Scientist: The target is the thiamine biosynthesis protein ThiS from Desulfotignum, possibly a single domain of it.
Target sequence: MEIELRLYGGLNRYAPDGQTCSACLVAPSATISDAVTRLGIPGTVHITVLRNGRREDMSTRLEPGDTLTLLPDIDGG
Starting antibody Fv, VH and VL, each chain numbered sequentially: VH: EVQLVQSGAEVKKPGSSVKVSCKASGYTFTYSIINWVRQAPGQGLEWMGEIDVLSDDTFYAQKFQGRVTITADKSTSTAYMELSSLRSEDTAVYYCAREEFDVEKLGMFDYWGQGTTVTVSS VL: DIQMTQSPSSLSASVGDRVTITCRISENVGNQLAWYQQKPGKAPKLLIYAADSLEDGVPSRFSGSGSGTDFTLTISSLQPEDFATYYCQHSKKIIRTFGQGTKLEIK

Predicted starting complex, target first:
């Protein structure tokens, strides 16, 4: 299934094609965690993940046409 | 307090270019996205594009792709929008607007510049 | 492409009236919708973010509701200073879109 991935604040460097916004193919029944983990963002990089503009449980299943937004935690370190 | 102060009004001839500035103060400019929105006389709001100041990545509305260039200068906390190949239809008020890296307000424009009137006439 | 339609395009109302303005969107945008007020000769001002959250300094007579595809801005008791044009705006896609606007005139 296809989702939109939006990467703010330079996080696009972890995307396979280096794009800040891209259509991404994920497995049917993929979770937020599955999609984010595939990016290989180091554990020392603190990020916030939104599904369709909202924080949701990382185990939440994705649906076709969903938007995942990743941004760096600026105040959290 | 957050402020976005834009450069003054401009009168341009068709075929020329205009570059509008937007100076930010009262917040950390680097941790924001600056959006450009225009409004033709008597018309609604039209989004033109944005710059992620931290990464320098830009995105443009398809209508303006190839004619608009958005840049930012972190050392002066100033964003710029340049529109080339001007036509009479580009006569409008041009606004800059802040989008903050804030989970609650991401994608929303909480502070706007005062607007810059650009008139394109022969 | 996401289509946004505000209703009505214009309306007239009296001071004290309850006014509702709607925004219909062709795709589910969750709560990723904002409302702006624009007075003549002025920049737009953010009123409502995240569909129903009131921006600081905005009078409590303004409220937002809805989710998904249908959203409403309500002014519970119209004041003379509320004469303005109102816009909805979605942020679900990287490309941002405004509704066409609703012009509110005071009788």
């Amino acid at each position: 299934m296809e989702i939109e991935l939006r990467l703010y604040g330079g996080l696009n460097r972890y995307a396979p094609d280096g794009q800040t916004c891209s259509a991404c193919l994920v497995a049917p029944s993929a979770t937020i965690s599955d999609a984010v983990t595939r990016l290989g963002i180091p554990g020392t990089v603190h990020i916030t993940v939104l599904r369709n503009g909202r924080r949701e449980d990382m185990s939440t299943r994705l649906e076709p046409g969903d938007t995942l937004t990743l941004l760096p935690d600026i105040d959290g370190g | 307090e957050v402020q976005l102060v834009q450069s003054g009004a401009e009168v341009k001839k068709p075929g020329s270019s205009v570059k509008v500035s937007c100076k930010a103060s009262g917040y950390t400019f680097t941790y924001s996205i600056i959006n450009w929105v225009r409004q033709a006389p008597g018309q609604g709001l039209e989004w033109m594009g944005e710059i992620d100041v931290l990464s320098d990545d830009t995105f443009y509305a398809q209508k303006f792709q190839g004619r608009v260039t958005i840049t930012a200068d972190k050392s002066t906390s100033t964003a710029y929008m340049e529109l080339s190949s001007l036509r009479s239809e580009d006569t409008a008020v041009y606004y800059c607007a802040r989008e903050e890296f804030d989970v609650e307000k991401l994608g929303m424009f909480d502070y706007w510049g005062q607007g810059t009137t650009v008139t394109v006439s022969s | 492409d996401i289509q946004m339609t505000q209703s009505p395009s214009s309306l007239s109302a009296s001071v004290g009236d309850r006014v509702t303005i709607t925004c219909r969107i062709s795709e589910n945008v969750g709560n990723q919708l904002a409302w702006y007020q624009q007075k003549p000769g002025k920049a737009p001002k953010l009123l409502i973010y995240a569909a129903d959250s009131l921006e600081d300094g905005v009078p409590s007579r303004f409220s937002g509701s809805g989710s998904g595809t249908d959203f409403t801005l309500t002014i519970s008791s119209l004041q003379p200073e509320d004469f303005a044009t109102y816009y909805c705006q979605h942020s679900k896609k990287i490309i941002r879109t405004f509704g066409q606007g609703t012009k509110l005139e005071i009788k």
Every structure and every binding outcome discussed here comes out of a model; none has been measured. In the first trial the reference is this starting design, and the substitution is VH D57T, in CDR-H2. Is the binder improved by it?

Colleague: It appears not; predicted binding worsens, so the reference stays. VH D57 packs on the target's T20. With threonine there, the model gives no placement reliable enough to read, so the contacts don't explain the drop.

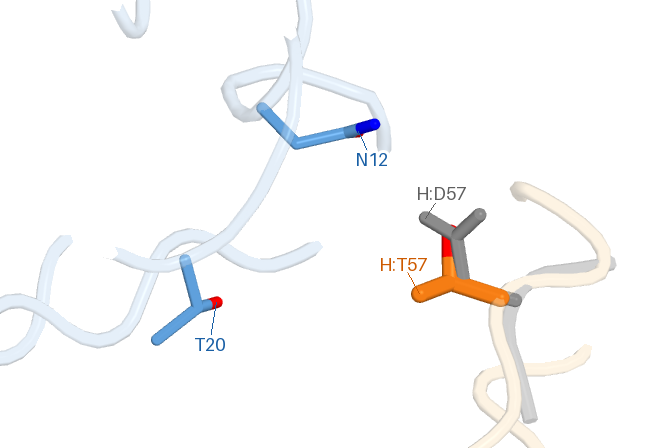
VH D57T near the target's N12 and T20, with the old side chain in gray, the new one in orange and the target's residues in blue. In every panel, a dashed line is a polar contact in that particular model; the discussion ignores those that don't recur across predictions.

Scientist: Next, VL Q32T, in CDR-L1. If that variant were made, would it lose grip on the target?

Colleague: No, its grip is predicted to stay about the same, and the reference is unchanged. The Q32 side chain packs on the target's N52 and G53 and hydrogen-bonds to the backbone of G53. T32 only grazes both, presumably because it is smaller. Nearby, VL S91 loses its backbone hydrogen bond to the target's R6, and VL K93 trades a salt bridge with E4 for simple packing. In return, the backbones of VL K92 and I94 gain hydrogen bonds to the target's T67 and E4, which may balance the losses.

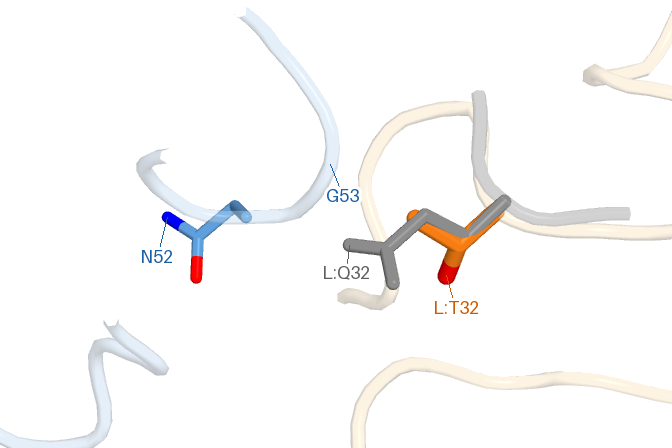
VL Q32T beside the target's N52 and G53.

Scientist: Now three substitutions together: VH E104D in CDR-H3 + VL K92Y + VL I94Y, both in CDR-L3. Does this variant retain, exceed or fall short of the reference's binding?

Colleague: It falls short of it, by prediction, and isn't carried forward. VH E104 has no steady contact to lose. The VL K92 side chain hydrogen-bonds to the backbone of the target's G65, and VL I94 packs on R6 and C21. Tyrosine lacks lysine's charge and is bulkier than isoleucine, so either VL change could plausibly hurt. The variant's own contacts can't be read with confidence, and the trial can't separate the three.

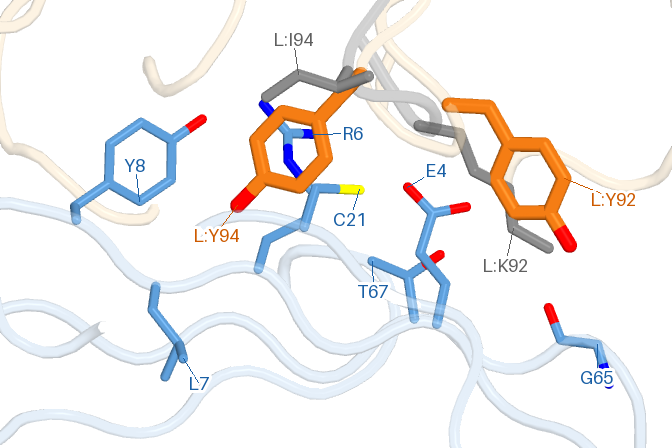
VL K92Y and I94Y, laid onto the earlier design's pose, near the target's E4, R6, C21, G65 and T67.

Scientist: Another trio: VH S55V in CDR-H2 + VL K92S + VL K93P. Does it improve binding to the target?

Colleague: No, the model expects it to make binding worse, and the reference holds. VH S55 barely reaches the target's G9 and G10. VL K92 has its bond to G65, while VL K93 forms a salt bridge with E4 and a backbone hydrogen bond to R6. Serine and proline carry no charge, so losing the pairing with E4 may contribute. The new contacts are too uncertain to read, and no single change can be blamed.

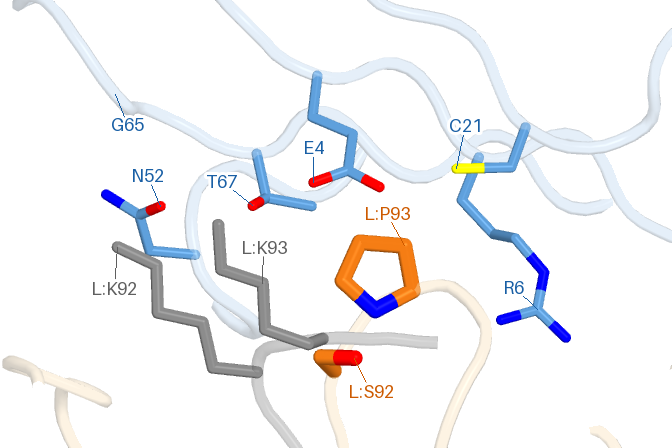
VL K92S and K93P near the target's E4, R6, G65 and T67.

Scientist: Could you give me your verdict on VH S55V + VH V103F + VL S91K: a help, a hindrance, or neither?

Colleague: A hindrance, as modelled, so the reference stays put. In CDR-H3, VH V103 packs on the target's T48, L50 and R55; in CDR-L3, the backbone of VL S91 hydrogen-bonds to R6. One possible factor is that S91K brings a positive charge towards the positively charged R6. Phenylalanine's extra bulk at 103 is another. With three changes at once and no dependable view of the variant's contacts, neither is established.

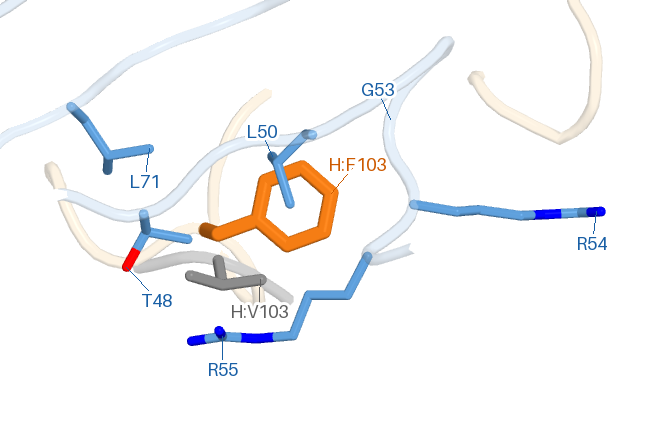
VH V103F, laid onto the earlier design's pose, near the target's T48, L50 and R55.

Scientist: Then a single substitution in CDR-H2, VH L54R. If adopted, would it be worth keeping for binding purposes?

Colleague: No, predicted binding declines with it, and L54 remains in the reference. That leucine packs on the target's G9. Arginine is longer and charged, which probably suits a contact with a bare glycine less well. The model doesn't place the new side chain firmly enough to show what it does instead.

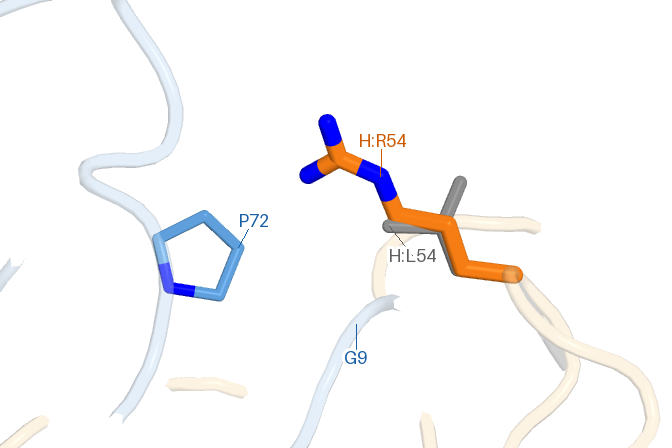
VH L54R near the target's G9 and P72.

Scientist: Turning to CDR-L1, is the binder improved by VL G30Y?

Colleague: It appears so, and by a large margin in the predictions. VL G30Y is carried forward into a new reference. Glycine has no side chain and makes no steady contact here. Y30 packs on the target's N52 and hydrogen-bonds to it, so the likely reason is that an aromatic, polar-tipped side chain fills an unused spot. The backbones of VL K92 and I94 also gain hydrogen bonds to T67 and E4, although VL K93 loses its salt bridge with E4.

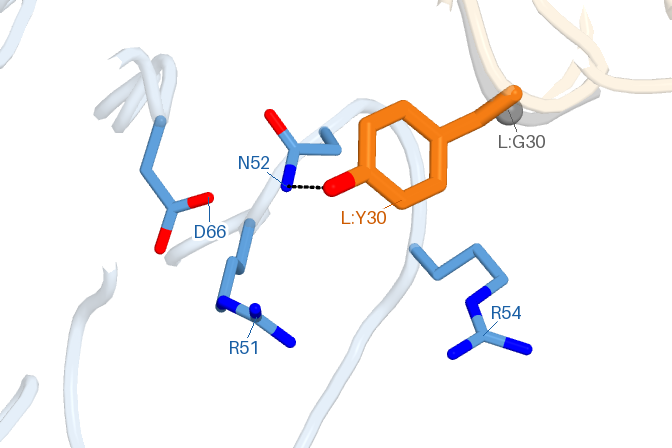
VL G30Y near the target's R51, N52, R54 and D66.

Scientist: With Y30 in the reference, the next substitution is VL Y30F. Would that variant lose its grip on the target?

Colleague: Yes, its grip is predicted to loosen, so Y30 stays. F30 still packs on the target's N52, but the hydrogen bond is gone. VL K92 also loses its hydrogen bonds to N52 and T67, while VL K93 regains its salt bridge with E4. Phenylalanine is tyrosine without the hydroxyl, so that polar group seems to matter as well as the ring.

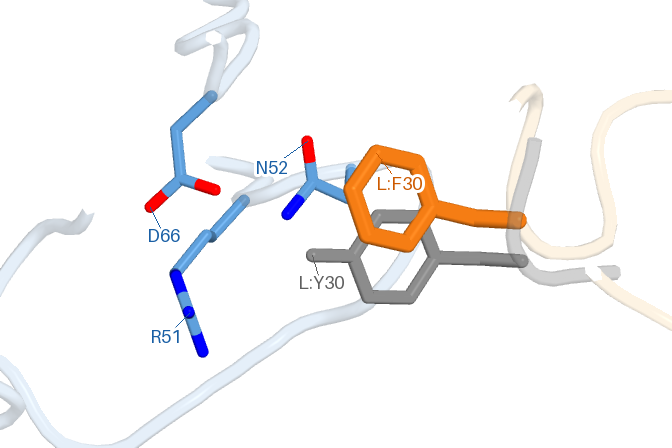
VL Y30F near the target's R51, N52 and D66.

Scientist: How does VL I94T, in CDR-L3, compare: does it retain, exceed or fall short of the reference's binding?

Colleague: It falls short of it in the predictions, and I94 is kept. I94 packs on the target's E4 and R6, with a backbone hydrogen bond to E4. T94 packs on R6 and C21 instead, without that bond. Backbone and side-chain bonds from VL S91 to R6 and from VL K92 to N52 disappear too. On the VH side, E50 gains a salt bridge with R6 and E99 a hydrogen bond to Y8, evidently not enough to compensate. Threonine's smaller, more polar side chain probably packs less well.

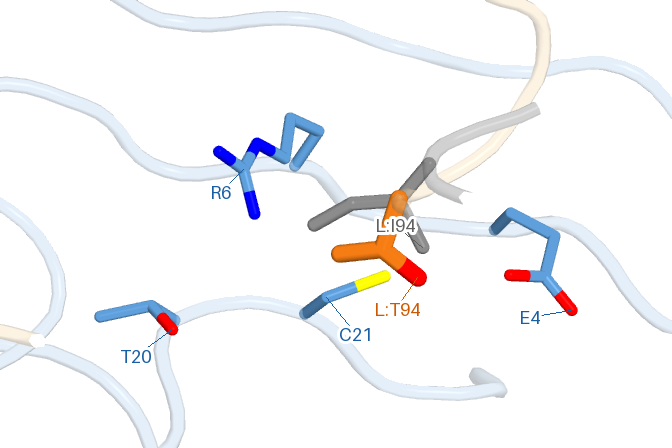
VL I94T near the target's E4, R6, T20 and C21.

Scientist: Does VH E99D, in CDR-H3, improve binding?

Colleague: No, it's predicted to be roughly neutral, and the reference is unchanged. E99 only brushes the target's Y8, and the shorter D99 makes no steady contact at all. VH S55 now packs on G9. With so little contact at stake, a small effect is unsurprising.

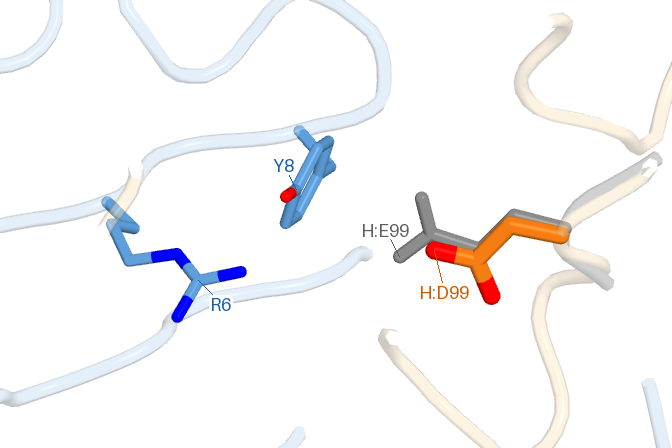
VH E99D near the target's R6 and Y8.

Scientist: Your verdict on VH F101L + VH L106Y, both in CDR-H3, + VL R96S in CDR-L3: a help, a hindrance, or neither?

Colleague: A hindrance, and a large one by prediction; none of the three is carried forward. VH F101 packs on the target's Y8 and I74, and VH L106 on Y8 and L71. VL R96 sits close to the like-charged R6, so removing it might have been expected to help. Disturbing the two nonpolar side chains around Y8 is a plausible cause, but the trial doesn't isolate it, and the variant's contacts are unclear.

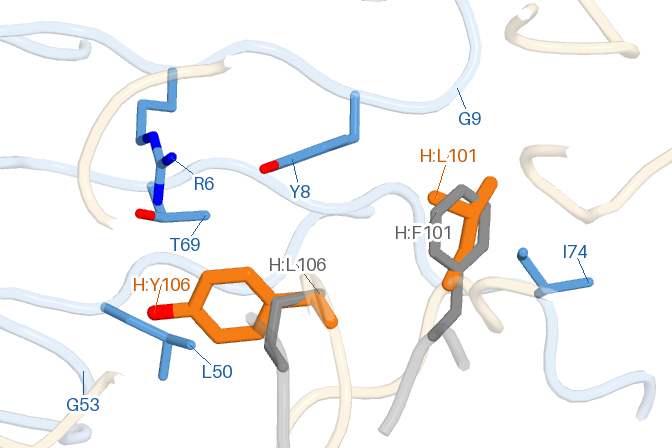
VH F101L and L106Y near the target's Y8, G9, L50, T69 and I74.

Scientist: If VH L54G + VH S55G + VL Q32M were adopted, would the set be worth keeping?

Colleague: Yes, predicted binding improves with it, and all three join the reference. VH L54 gives up its packing on the target's G9, but the backbone of G54 hydrogen-bonds to R13. G55 touches G10 and R13 only lightly. VL M32 packs on N52 and G53, as Q32 does. VH D57 now packs on N12, while VL K92 loses its bond to N52. The gain belongs to the set; which member supplies it is unknown.

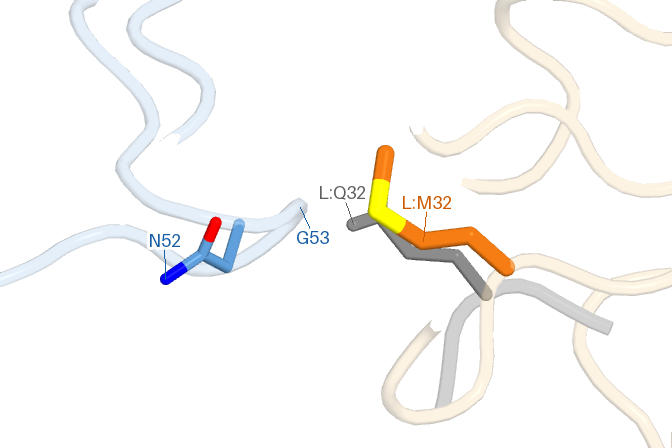
VL Q32M beside the target's N52 and G53.

Scientist: Is that reference improved by VH I33M in CDR-H1 + VH D56S in CDR-H2 + VL Y30H?

Colleague: It appears not; the model has binding worsen, and the reference stands. Yet much of the contact survives: M33 still packs on the target's Y8, and H30 still packs on and hydrogen-bonds to N52. VH D52 and VL R96 even gain contacts with Y8. The losses are D56's light touch on R13 and VH D57's packing on N12. These contacts don't clearly account for the result, nor do they single out one substitution.

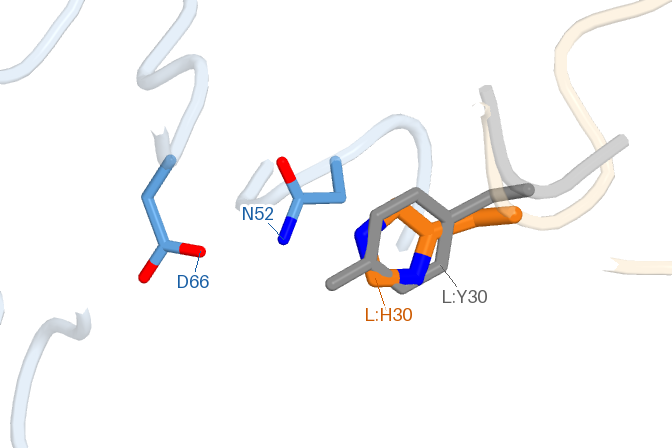
VL Y30H near the target's N52 and D66.

Scientist: Back to CDR-H2, with VH G54P. Would this variant lose grip on the target?

Colleague: No, its grip is predicted to tighten, and P54 enters the reference. G54 offers the target's R13 a backbone hydrogen bond; P54 instead packs on G9 and G10. VH E50 now packs on and hydrogen-bonds to Y8, and VH D52 packs on Y8 too, while VH D57 loses a hydrogen bond to N12. Proline has a compact, nonpolar side chain where glycine has none, which probably suits the two target glycines.

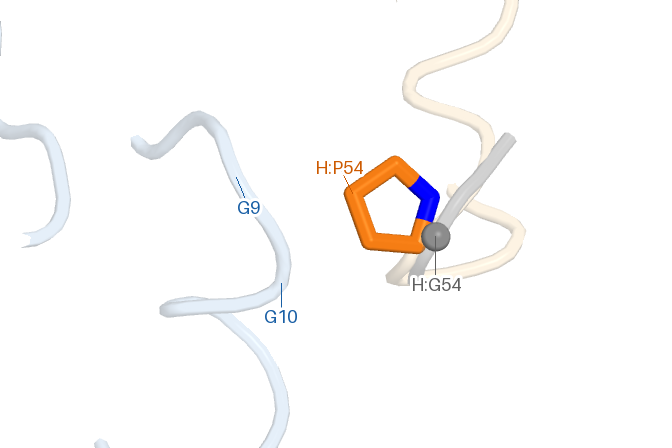
VH G54P beside the target's G9 and G10.

Scientist: And VL M32L: does it retain, exceed or fall short of the reference's binding?

Colleague: It roughly retains it, by prediction, so M32 stays. L32 packs on the same target residues, N52 and G53. The two side chains are both nonpolar and similar in size, which fits the result, although VH D57 no longer packs on N12.

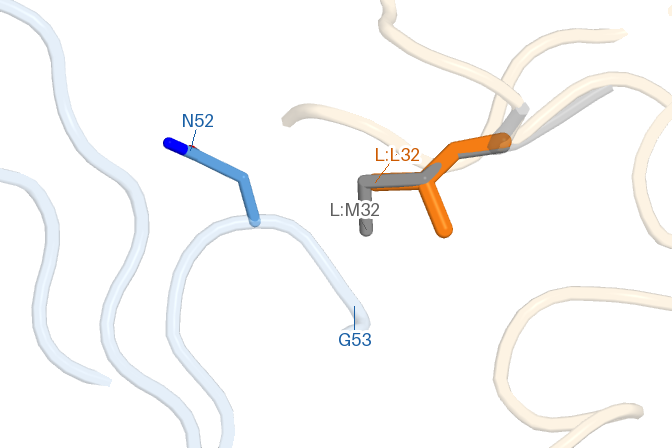
VL M32L beside the target's N52 and G53.

Scientist: Does VH D57H improve binding?

Colleague: No, the model calls it roughly neutral, and D57 is retained. H57 packs on the target's N12 just as D57 does, though the backbone of VH G55 loses its hydrogen bond to N12. That preserved packing may be why little changes.

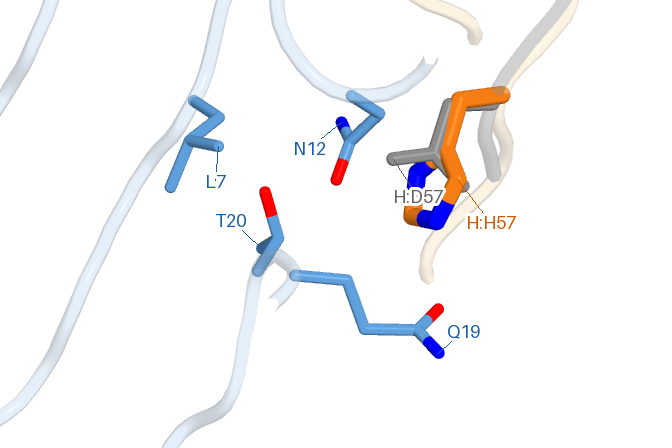
VH D57H near the target's L7, N12, Q19 and T20.

Scientist: Which design stands best overall, then?

Colleague: The reference with VH L54P + S55G and VL G30Y + Q32M, predicted to bind far better than the starting design.
Best design, VH and VL: VH: EVQLVQSGAEVKKPGSSVKVSCKASGYTFTYSIINWVRQAPGQGLEWMGEIDVPGDDTFYAQKFQGRVTITADKSTSTAYMELSSLRSEDTAVYYCAREEFDVEKLGMFDYWGQGTTVTVSS VL: DIQMTQSPSSLSASVGDRVTITCRISENVYNMLAWYQQKPGKAPKLLIYAADSLEDGVPSRFSGSGSGTDFTLTISSLQPEDFATYYCQHSKKIIRTFGQGTKLEIK

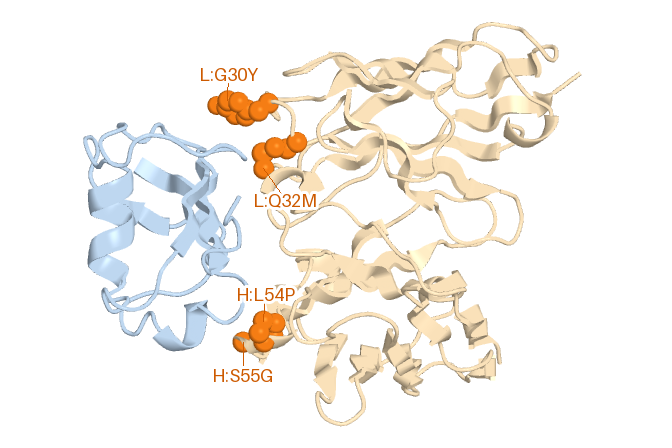
The whole final complex, with the target in pale blue, the binder in pale orange and the side chains that differ from the start as orange spheres.

Scientist: What does this target want from a binder?

Colleague: The predictions favor tyrosine at VL 30, where both its ring and its hydroxyl appear useful against the target's N52. Phenylalanine does worse there, and histidine falls short in a combined trial. Beside it, VL 32 is tolerant: methionine and leucine score alike, and threonine matches glutamine in the starting design.

Against the target's G9 and G10, VH 54 favors compact, nonpolar proline; avoid a long, charged arginine. G55 arrives only as part of a set, so its own value is open. VH 57 accepts aspartate or histidine in the late design, while threonine does worse in the starting one.

Around the target's Y8, keep the nonpolar VH I33, F101 and L106, with E50 adding a hydrogen bond. That advice is tentative, since the three nonpolar residues are changed only in combinations. The same doubt covers VH V103, which packs on L50, and VL R96, which bonds to Y8 despite lying near R6.

Along the target's E4, R6 and T67, CDR-L3 relies heavily on backbone hydrogen bonds. Isoleucine at VL 94 is favored over threonine, and tyrosine there fares badly in a trio. Keeping S91 and the lysines at 92 and 93 is the cautious choice, because every combination that replaces them is predicted to bind worse.